# Substitutions at the interface of a nanobody with an ArsR family regulator

An arginine on a loop of the target, an ArsR family transcriptional regulator from Hyphomicrobiales, gave the site its most distinctive feature: a long, positively charged side chain available for both packing and ion pairing.

Target sequence: MQQTKFFQCLSDETRLRALLLFEDERELCVCELSHALDQQQPKISRHMAAMREAGIVSSERKAQWVFYSLNKTMPVWQKEILVAAIRGNKDDPQTIKDKKRLANMTGRPERNAVA

Starting nanobody (VHH) sequence: DVQLVESGGGLVQAGGSLRVSCAASGRTSSIYAMGWFRQAPGKEREFVAAIIWIGGTTYYADSVKGRFTISRDSAKNTVYLQMNSLKPEDTAVYYCAAQVDKPLIHVRYEDEYDYWGQGTQVTVSS

Modelled complex:
């Protein structure tokens, strides 16, 4: 069931932490997610693939990079749940730490690089 | 559909305070977010502040954090922006924006808001 996949994605600590970063970021690549979450890139790549399969994120190639973003066609009820999760975790120490690591990251890929 | 009307703009001395408001009317039963953007002459419109309607979570641009406060009155479908410690750099037309058709996550981006007011001028003199 597609509904079950949505909740399965939210129930994993790493995937939830990744989703919470999208509050401040329209798109993120695996390198940025790996840095912010302090996790290895292959693990992050697998988590992002699972979220894409569930319809939560979509991906787009920009130059040499693949960027993930929240799926524009996500059903309203799923978006409402995600907004509530973002609100409920806004002051969570882990969320604050993850966002700080991302904000301090050097060498982030340029979004508008011409191929 | 949805109309947004700003009020409360004007001329104020640097260091002073001003409160602007925005009343929403029409199809307002499902407001997801309201916010404020501003445009100074010759500049692109920029994000100022937003409030998520249910729960009241607020967001601010770095340039106004600690000086401006966004709030709402759910019964009146009205959002307020209290602007303290005003600087000449705050001079701009302030626009109210709303999203009523879908939940809003990326509050800082103007293309996420479908409804806009006419704007109210705020002028901060030195």
């Amino acid at each position: 069931m597609q509904q079950t996949k949505f909740f399965q994605c939210l129930s994993d600590e790493t995937r939830l932490r990744a989703l919470l970063l999208f509050e401040d970021e329209r798109e993120l690549c695996v390198c940025e997610l790996s840095h912010a979450l302090d996790q290895q890139q292959p693990k992050i790549s697998r988590h992002m693939a699972a979220m894409r399969e569930a319809g939560i994120v979509s991906s787009e190639r920009k130059a040499q990079w693949v960027f993930y973003s929240l799926n524009k066609t996500m059903p309203v009820w799923q978006k409402e749940i995600l907004v509530a999760a973002i609100r409920g975790n806004k002051d969570d120490p882990q969320t604050i730490k993850d966002k700080k690591r991302l904000a301090n990251m050097t060498g982030r890929p340029e979004r508008n690089a011409v191929a | 559909d949805v109309q947004l009307v700003e009020s409360g703009g004007g001329l104020v001395q640097a260091g002073g305070s001003l409160r602007v408001s925005c009343a929403a009317s029409g199809r307002t039963s499902s407001i997801y977010a309201m916010g404020w953007f501003r445009q100074a002459p010759g500049k692109e419109r920029e994000f100022v502040a937003a409030i998520i309607w249910i729960g009241g979570t607020t967001y601010y641009a770095d340039s106004v954090k600690g000086r401006f406060t966004i709030s709402r009155d759910s019964a009146k479908n009205t959002v307020y922006l209290q602007m303290n410690s005003l600087k000449p750099e705050d001079t701009a037309v302030y626009y109210c924006a709303a999203q009523v058709d879908k939940p809003l996550i990326h509050v800082r981006y103007e293309d996420e808001y479908d409804y806009w007011g006419q704007g109210t001028q705020v002028t901060v003199s030195s």

All structures and binding outcomes described here were computed, not measured. Residues are numbered sequentially along each chain, without an antibody numbering scheme.

In the starting model, that arginine, target R26, was met by H106, Y109, D111 and E112 of the binder's CDR3 loop. Binder P103 and I105 lay against a largely helical surface, while CDR1 reached target E80 and CDR2 reached target E23, R87 and K90. Each trial made one substitution in the parent, meaning the best design up to that point.

## 1. H106K

The predicted consequence of H106K was a large loss in binding. The CDR3 histidine had hydrogen-bonded to the backbone of target F22 and packed against target E23 and R26, whereas the lysine variant could not be placed reliably. A flexible cation probably made a poor replacement for a compact polar ring beside an arginine.

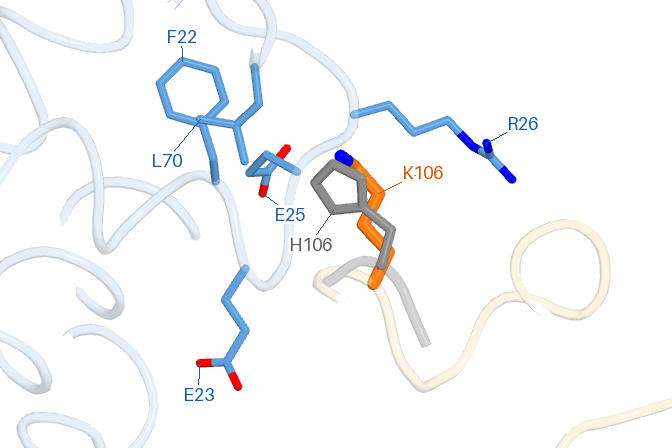
H106K near target F22, E23 and R26, with the old side chain in gray, the new one in orange and target residues in blue. Throughout, dashed lines are the polar contacts of just the one model drawn; the text follows the consensus of the predictions, so the two can differ.

## 2. G55Y

With G55Y, the predicted affinity fell. The CDR2 glycine had only grazed target R87, and the tyrosine packed against it. This added contact did not explain the loss, although the loop may have depended on the backbone freedom of glycine.

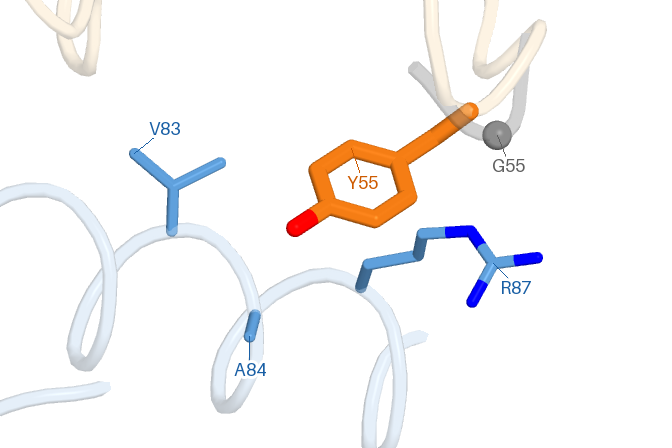
G55Y beside target V83, A84 and R87.

## 3. I52E

The I52E variant was predicted to bind better than the parent. In CDR2, an isoleucine that scarcely reached target V83 and R87 gave way to a glutamate that formed a salt bridge with R87, a plausible source of the gain.

Other contacts shifted too. Binder P103 gained packing against target V83, and binder L104 a backbone hydrogen bond to target R87, although binder K102 approached the like charge of target K79. Binder T57 lost its packing against target R87 and K90, and binder Y59 its hydrogen bond to target E23. I52E was carried forward.

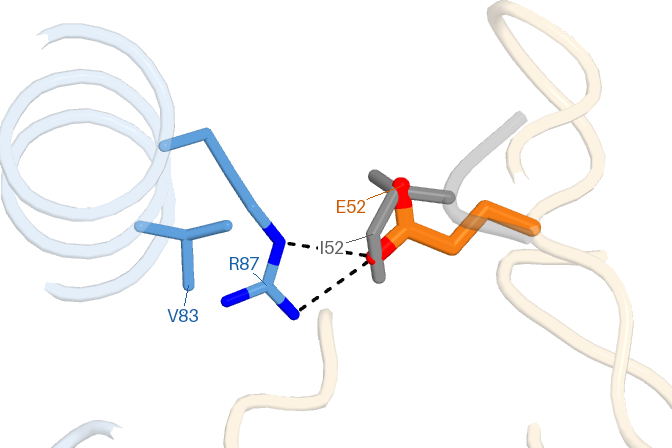
I52E with target V83 and R87.

## 4. D111F

When D111F was introduced, the modelled complex was much weaker. The CDR3 aspartate had formed a salt bridge with target R26, and no dependable binding mode emerged with phenylalanine. An aromatic ring can stack on arginine, but here it apparently could not replace the charge pair.

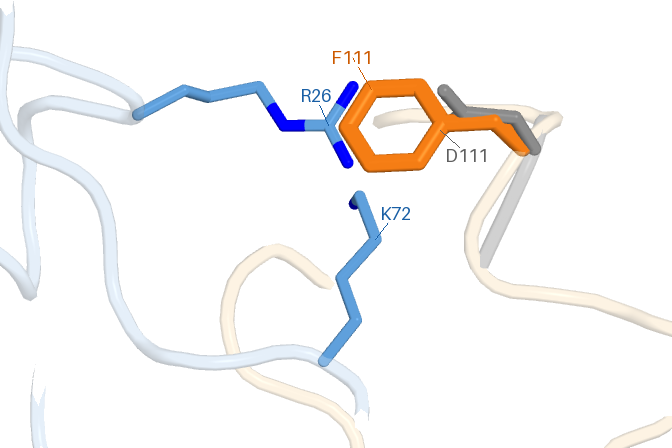
D111F laid onto the parent's pose, with target R26 and K72.

## 5. I105V

I105V gave a better predicted binder. In the parent, this CDR3 isoleucine had packed against target E23, V83 and I86. Valine, one carbon smaller, rested against target L70 and I86 and kept the backbone hydrogen bond to target R87, while binder Y32 gained packing against target E80. The shorter branched side chain may have settled more comfortably on this hydrophobic patch. I105V joined I52E in the parent.

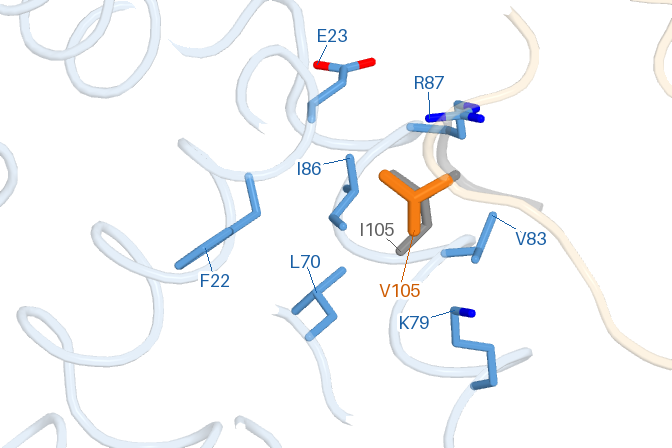
I105V among target E23, L70, V83, I86 and R87.

## 6. V105A

For the binder carrying V105A, computed association was strongly disfavored relative to the parent. Valine had contacted target L70 and I86, whereas alanine left the binder without a credible placement. A lone methyl group was probably too small to reach these hydrophobic partners.

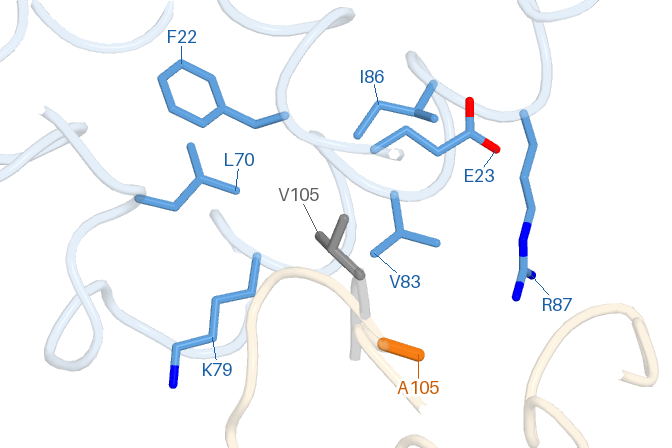
V105A with target L70, V83 and I86.

## 7. E112Q

E112Q brought a large predicted loss in complex formation. The CDR3 glutamate had both packed against target R26 and formed a salt bridge with it, and the glutamine variant yielded no trustworthy complex. Because glutamine is nearly the same size but neutral, the result pointed to the importance of the negative charge.

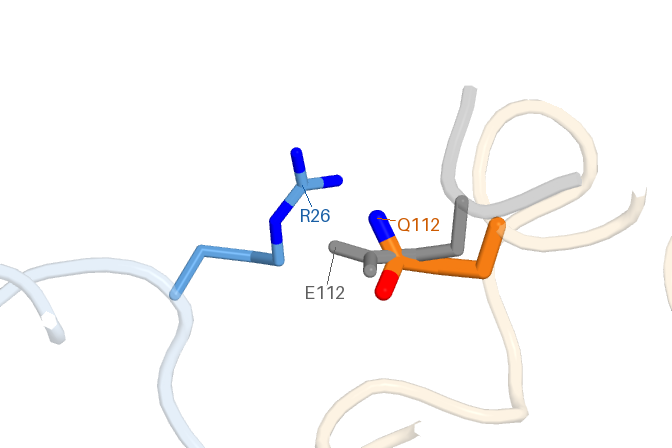
E112Q beside target R26.

## 8. V105L

With V105L, the predicted affinity stayed about where it was. Leucine exchanged valine's contact with target L70 for target E23 and V83, keeping the packing against I86 and the backbone hydrogen bond to R87. Elsewhere, binder P103 lost its packing against target V83, and binder L104 its backbone hydrogen bond to target R87. The patch seemed to accept more than one branched aliphatic residue, although the contacts did not explain why leucine matched valine when isoleucine, with the same partners, had not. Valine was retained.

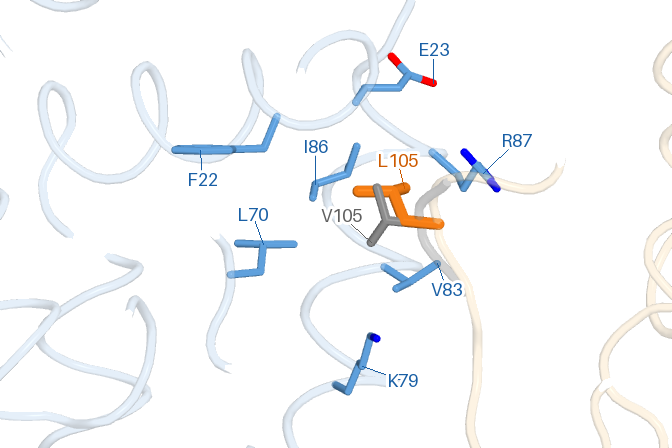
V105L among target E23, L70, V83 and I86.

## 9. L104F

In the model, the L104F variant looked like a far worse binder than the parent. The CDR3 leucine had made a backbone hydrogen bond to target R87, and with phenylalanine the binder's position became uncertain. Since either residue could supply that bond, the contacts did not account for the loss. The ring may have disturbed the loop's shape.

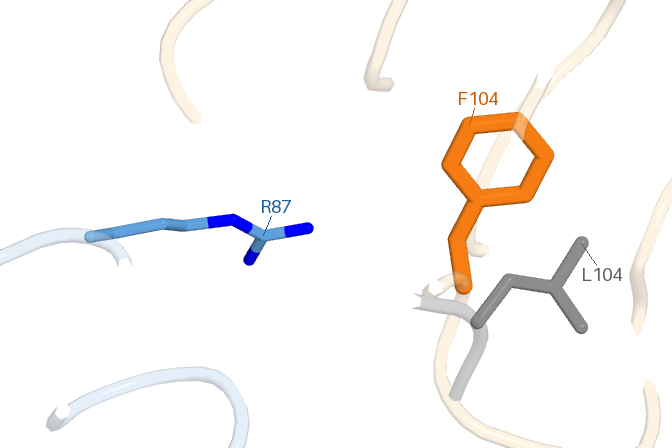
L104F next to target R87.

## 10. E52I

When E52I was introduced, the complex was predicted to be much weaker. The restored isoleucine packed against target R87 in place of the salt bridge, and binder Y59 recovered its hydrogen bond to target E23. Neither appeared to compensate, which supported the value of an acid at binder position 52, now with V105 present.

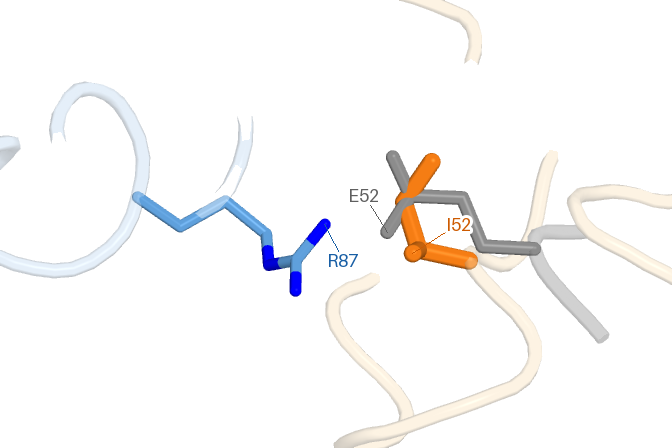
E52I beside target R87.

## 11. Y32D

Y32D produced a far worse predicted binder. The CDR1 tyrosine had hydrogen-bonded to target E80 and packed against it, but the aspartate variant found no reliable orientation. Aspartate probably lacked the reach and the hydrogen-bond donor, and it may also have been repelled by the glutamate.

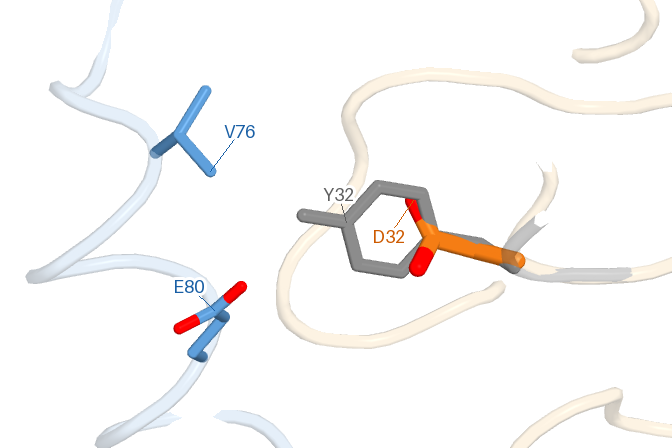
Y32D laid onto the parent's pose, with target V76 and E80.

## 12. Y32L

For the binder carrying Y32L, predicted association was much less favorable than for the parent. Leucine offered a hydrophobic surface but no hydroxyl for target E80, and no convincing complex was obtained. As a neutral replacement also failed, repulsion alone could not explain the sensitivity of this position. The tyrosine's ring, its hydroxyl or both seemed to matter.

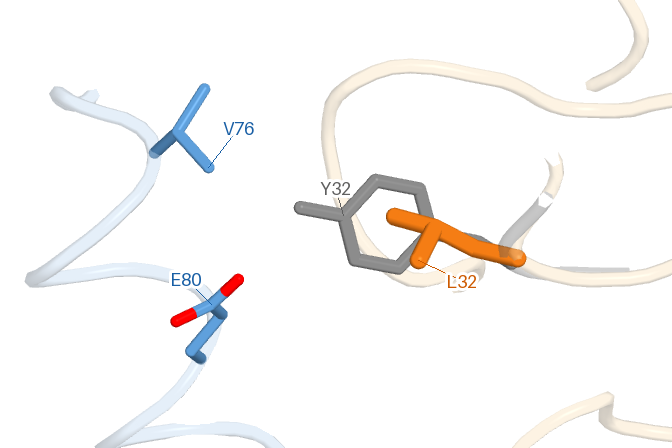
Y32L superimposed on the parent's pose, near target V76 and E80.

## 13. D101W

The computed effect of D101W was a large loss in binding. This CDR3 aspartate had only brushed target V76, yet the tryptophan variant could not be positioned with confidence. So slight a contact did not explain the result; crowding against the target helix or an altered loop conformation might have.

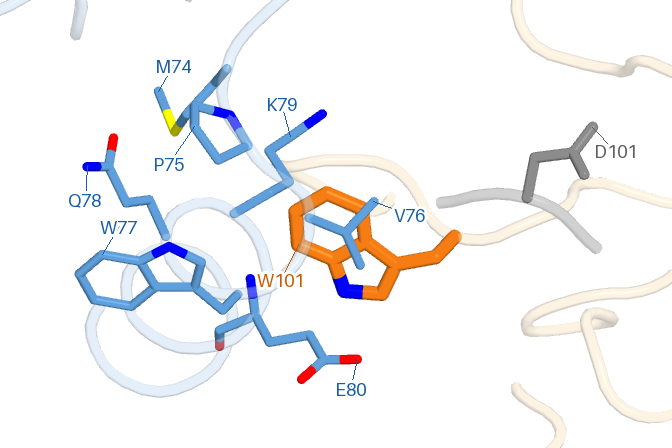
D101W laid onto the parent's pose, alongside target M74 through E80.

## 14. E112R

With E112R, the predicted affinity fell sharply. A positive charge replaced the glutamate that had paired with target R26, and no well-defined complex remained. Repulsion may have contributed, but the neutral glutamine had also failed, so loss of the acid was the simplest explanation for both.

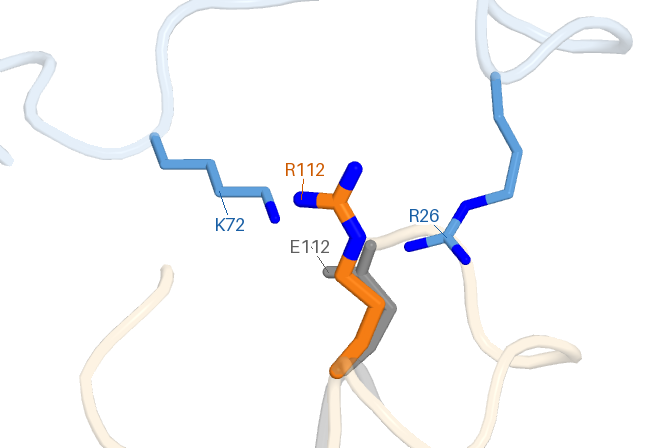
E112R superimposed on the parent's pose, with target R26 and K72.

## 15. Y109I

The Y109I variant was predicted to bind far less well than the parent. The CDR3 tyrosine had lain against target R26, whereas isoleucine left the binding geometry unresolved. A flat aromatic face suits the planar, charged end of arginine, and a branched aliphatic group probably could not reproduce that fit.

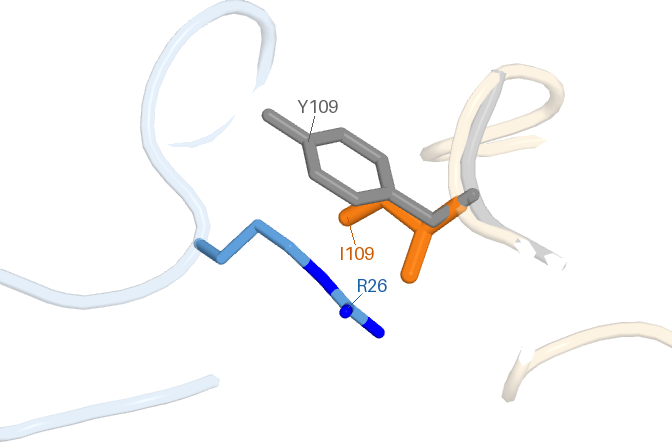
Y109I laid onto the parent's pose, beside target R26.

## 16. H106N

When H106N was introduced, the modelled complex weakened greatly. In this parent, the histidine had hydrogen-bonded to the backbone of target F22 and E25 while packing against target R26. Asparagine can also form hydrogen bonds, but it gave no dependable placement. Together with the lysine result, this suggested a need for the particular reach and shape of the imidazole ring.

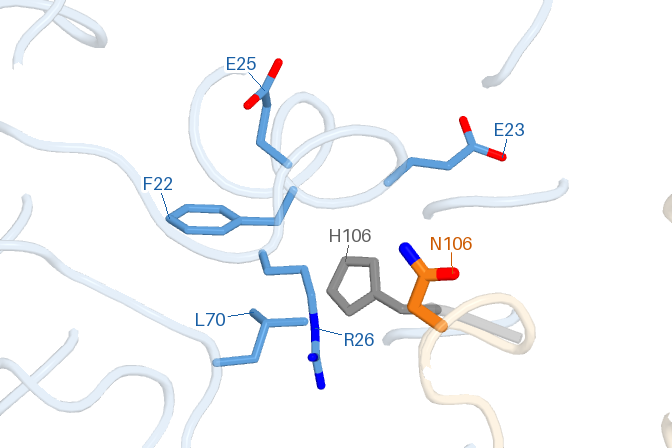
H106N superimposed on the parent's pose, near target F22, E25 and R26.

## 17. P103A

P103A made a much poorer predicted binder. The CDR3 proline had packed against target K79, E80 and V83 and made a backbone hydrogen bond to K79. With alanine, no reliable arrangement was found. Removing the ring probably cost both packing surface and a constraint on the loop's backbone.

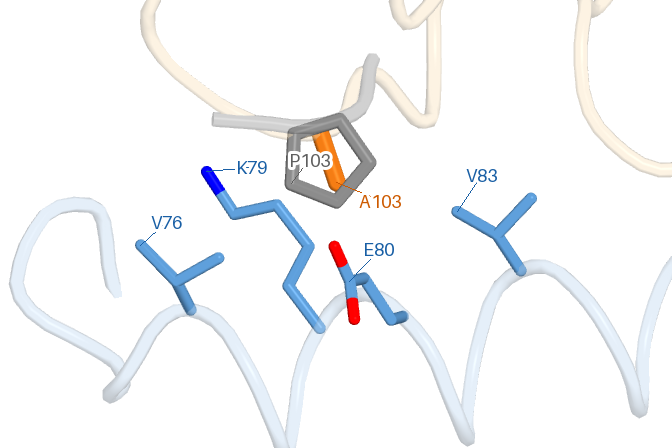
P103A with target V76, K79, E80 and V83.

## 18. P103Y

For the binder carrying P103Y, computed association was strongly disfavored relative to the parent. No credible interface replaced the proline's contacts with target K79, E80 and V83. Tyrosine may have been too bulky so close to the helix, and the failure of both a smaller and a larger residue suggested that proline's own geometry mattered.

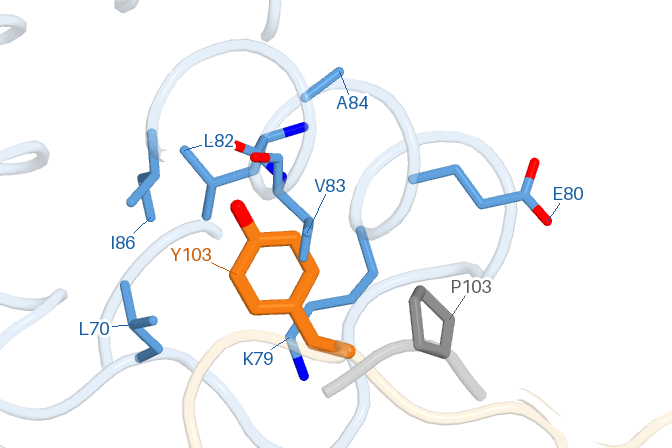
P103Y laid onto the parent's pose, near target K79, E80 and V83.

## The final design and the preferences of the target

The best design was I52E+I105V, which had a confidently modelled interface and was predicted to bind far better than the starting nanobody.

Final sequence: DVQLVESGGGLVQAGGSLRVSCAASGRTSSIYAMGWFRQAPGKEREFVAAIEWIGGTTYYADSVKGRFTISRDSAKNTVYLQMNSLKPEDTAVYYCAAQVDKPLVHVRYEDEYDYWGQGTQVTVSS

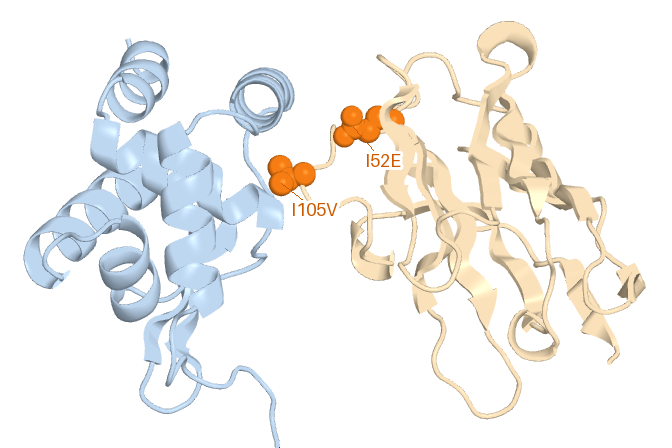
The whole final complex, with the target in pale blue, the binder in pale orange and the side chains changed by I52E+I105V as orange spheres.

The predictions favored a binder that met two target arginines with acids. Target R26 was best served by binder D111 and E112, together with the aromatic Y109 and with H106, which also hydrogen-bonded to the target backbone. Target R87 was best served by a glutamate at binder position 52, accompanied by hydrogen bonds from binder Y59 and the backbone of L104 and V105.

Elsewhere, the predictions favored a close fit: proline at binder position 103 against the target helix, valine or leucine at 105 against target I86 and its neighbors, and tyrosine at 32 facing target E80. They disfavored removing any of the three salt-bridging acids, replacing the ring residues at binder positions 32, 103, 106 and 109, shrinking 105 to alanine, or introducing large aromatic side chains at 55, 101 and 104.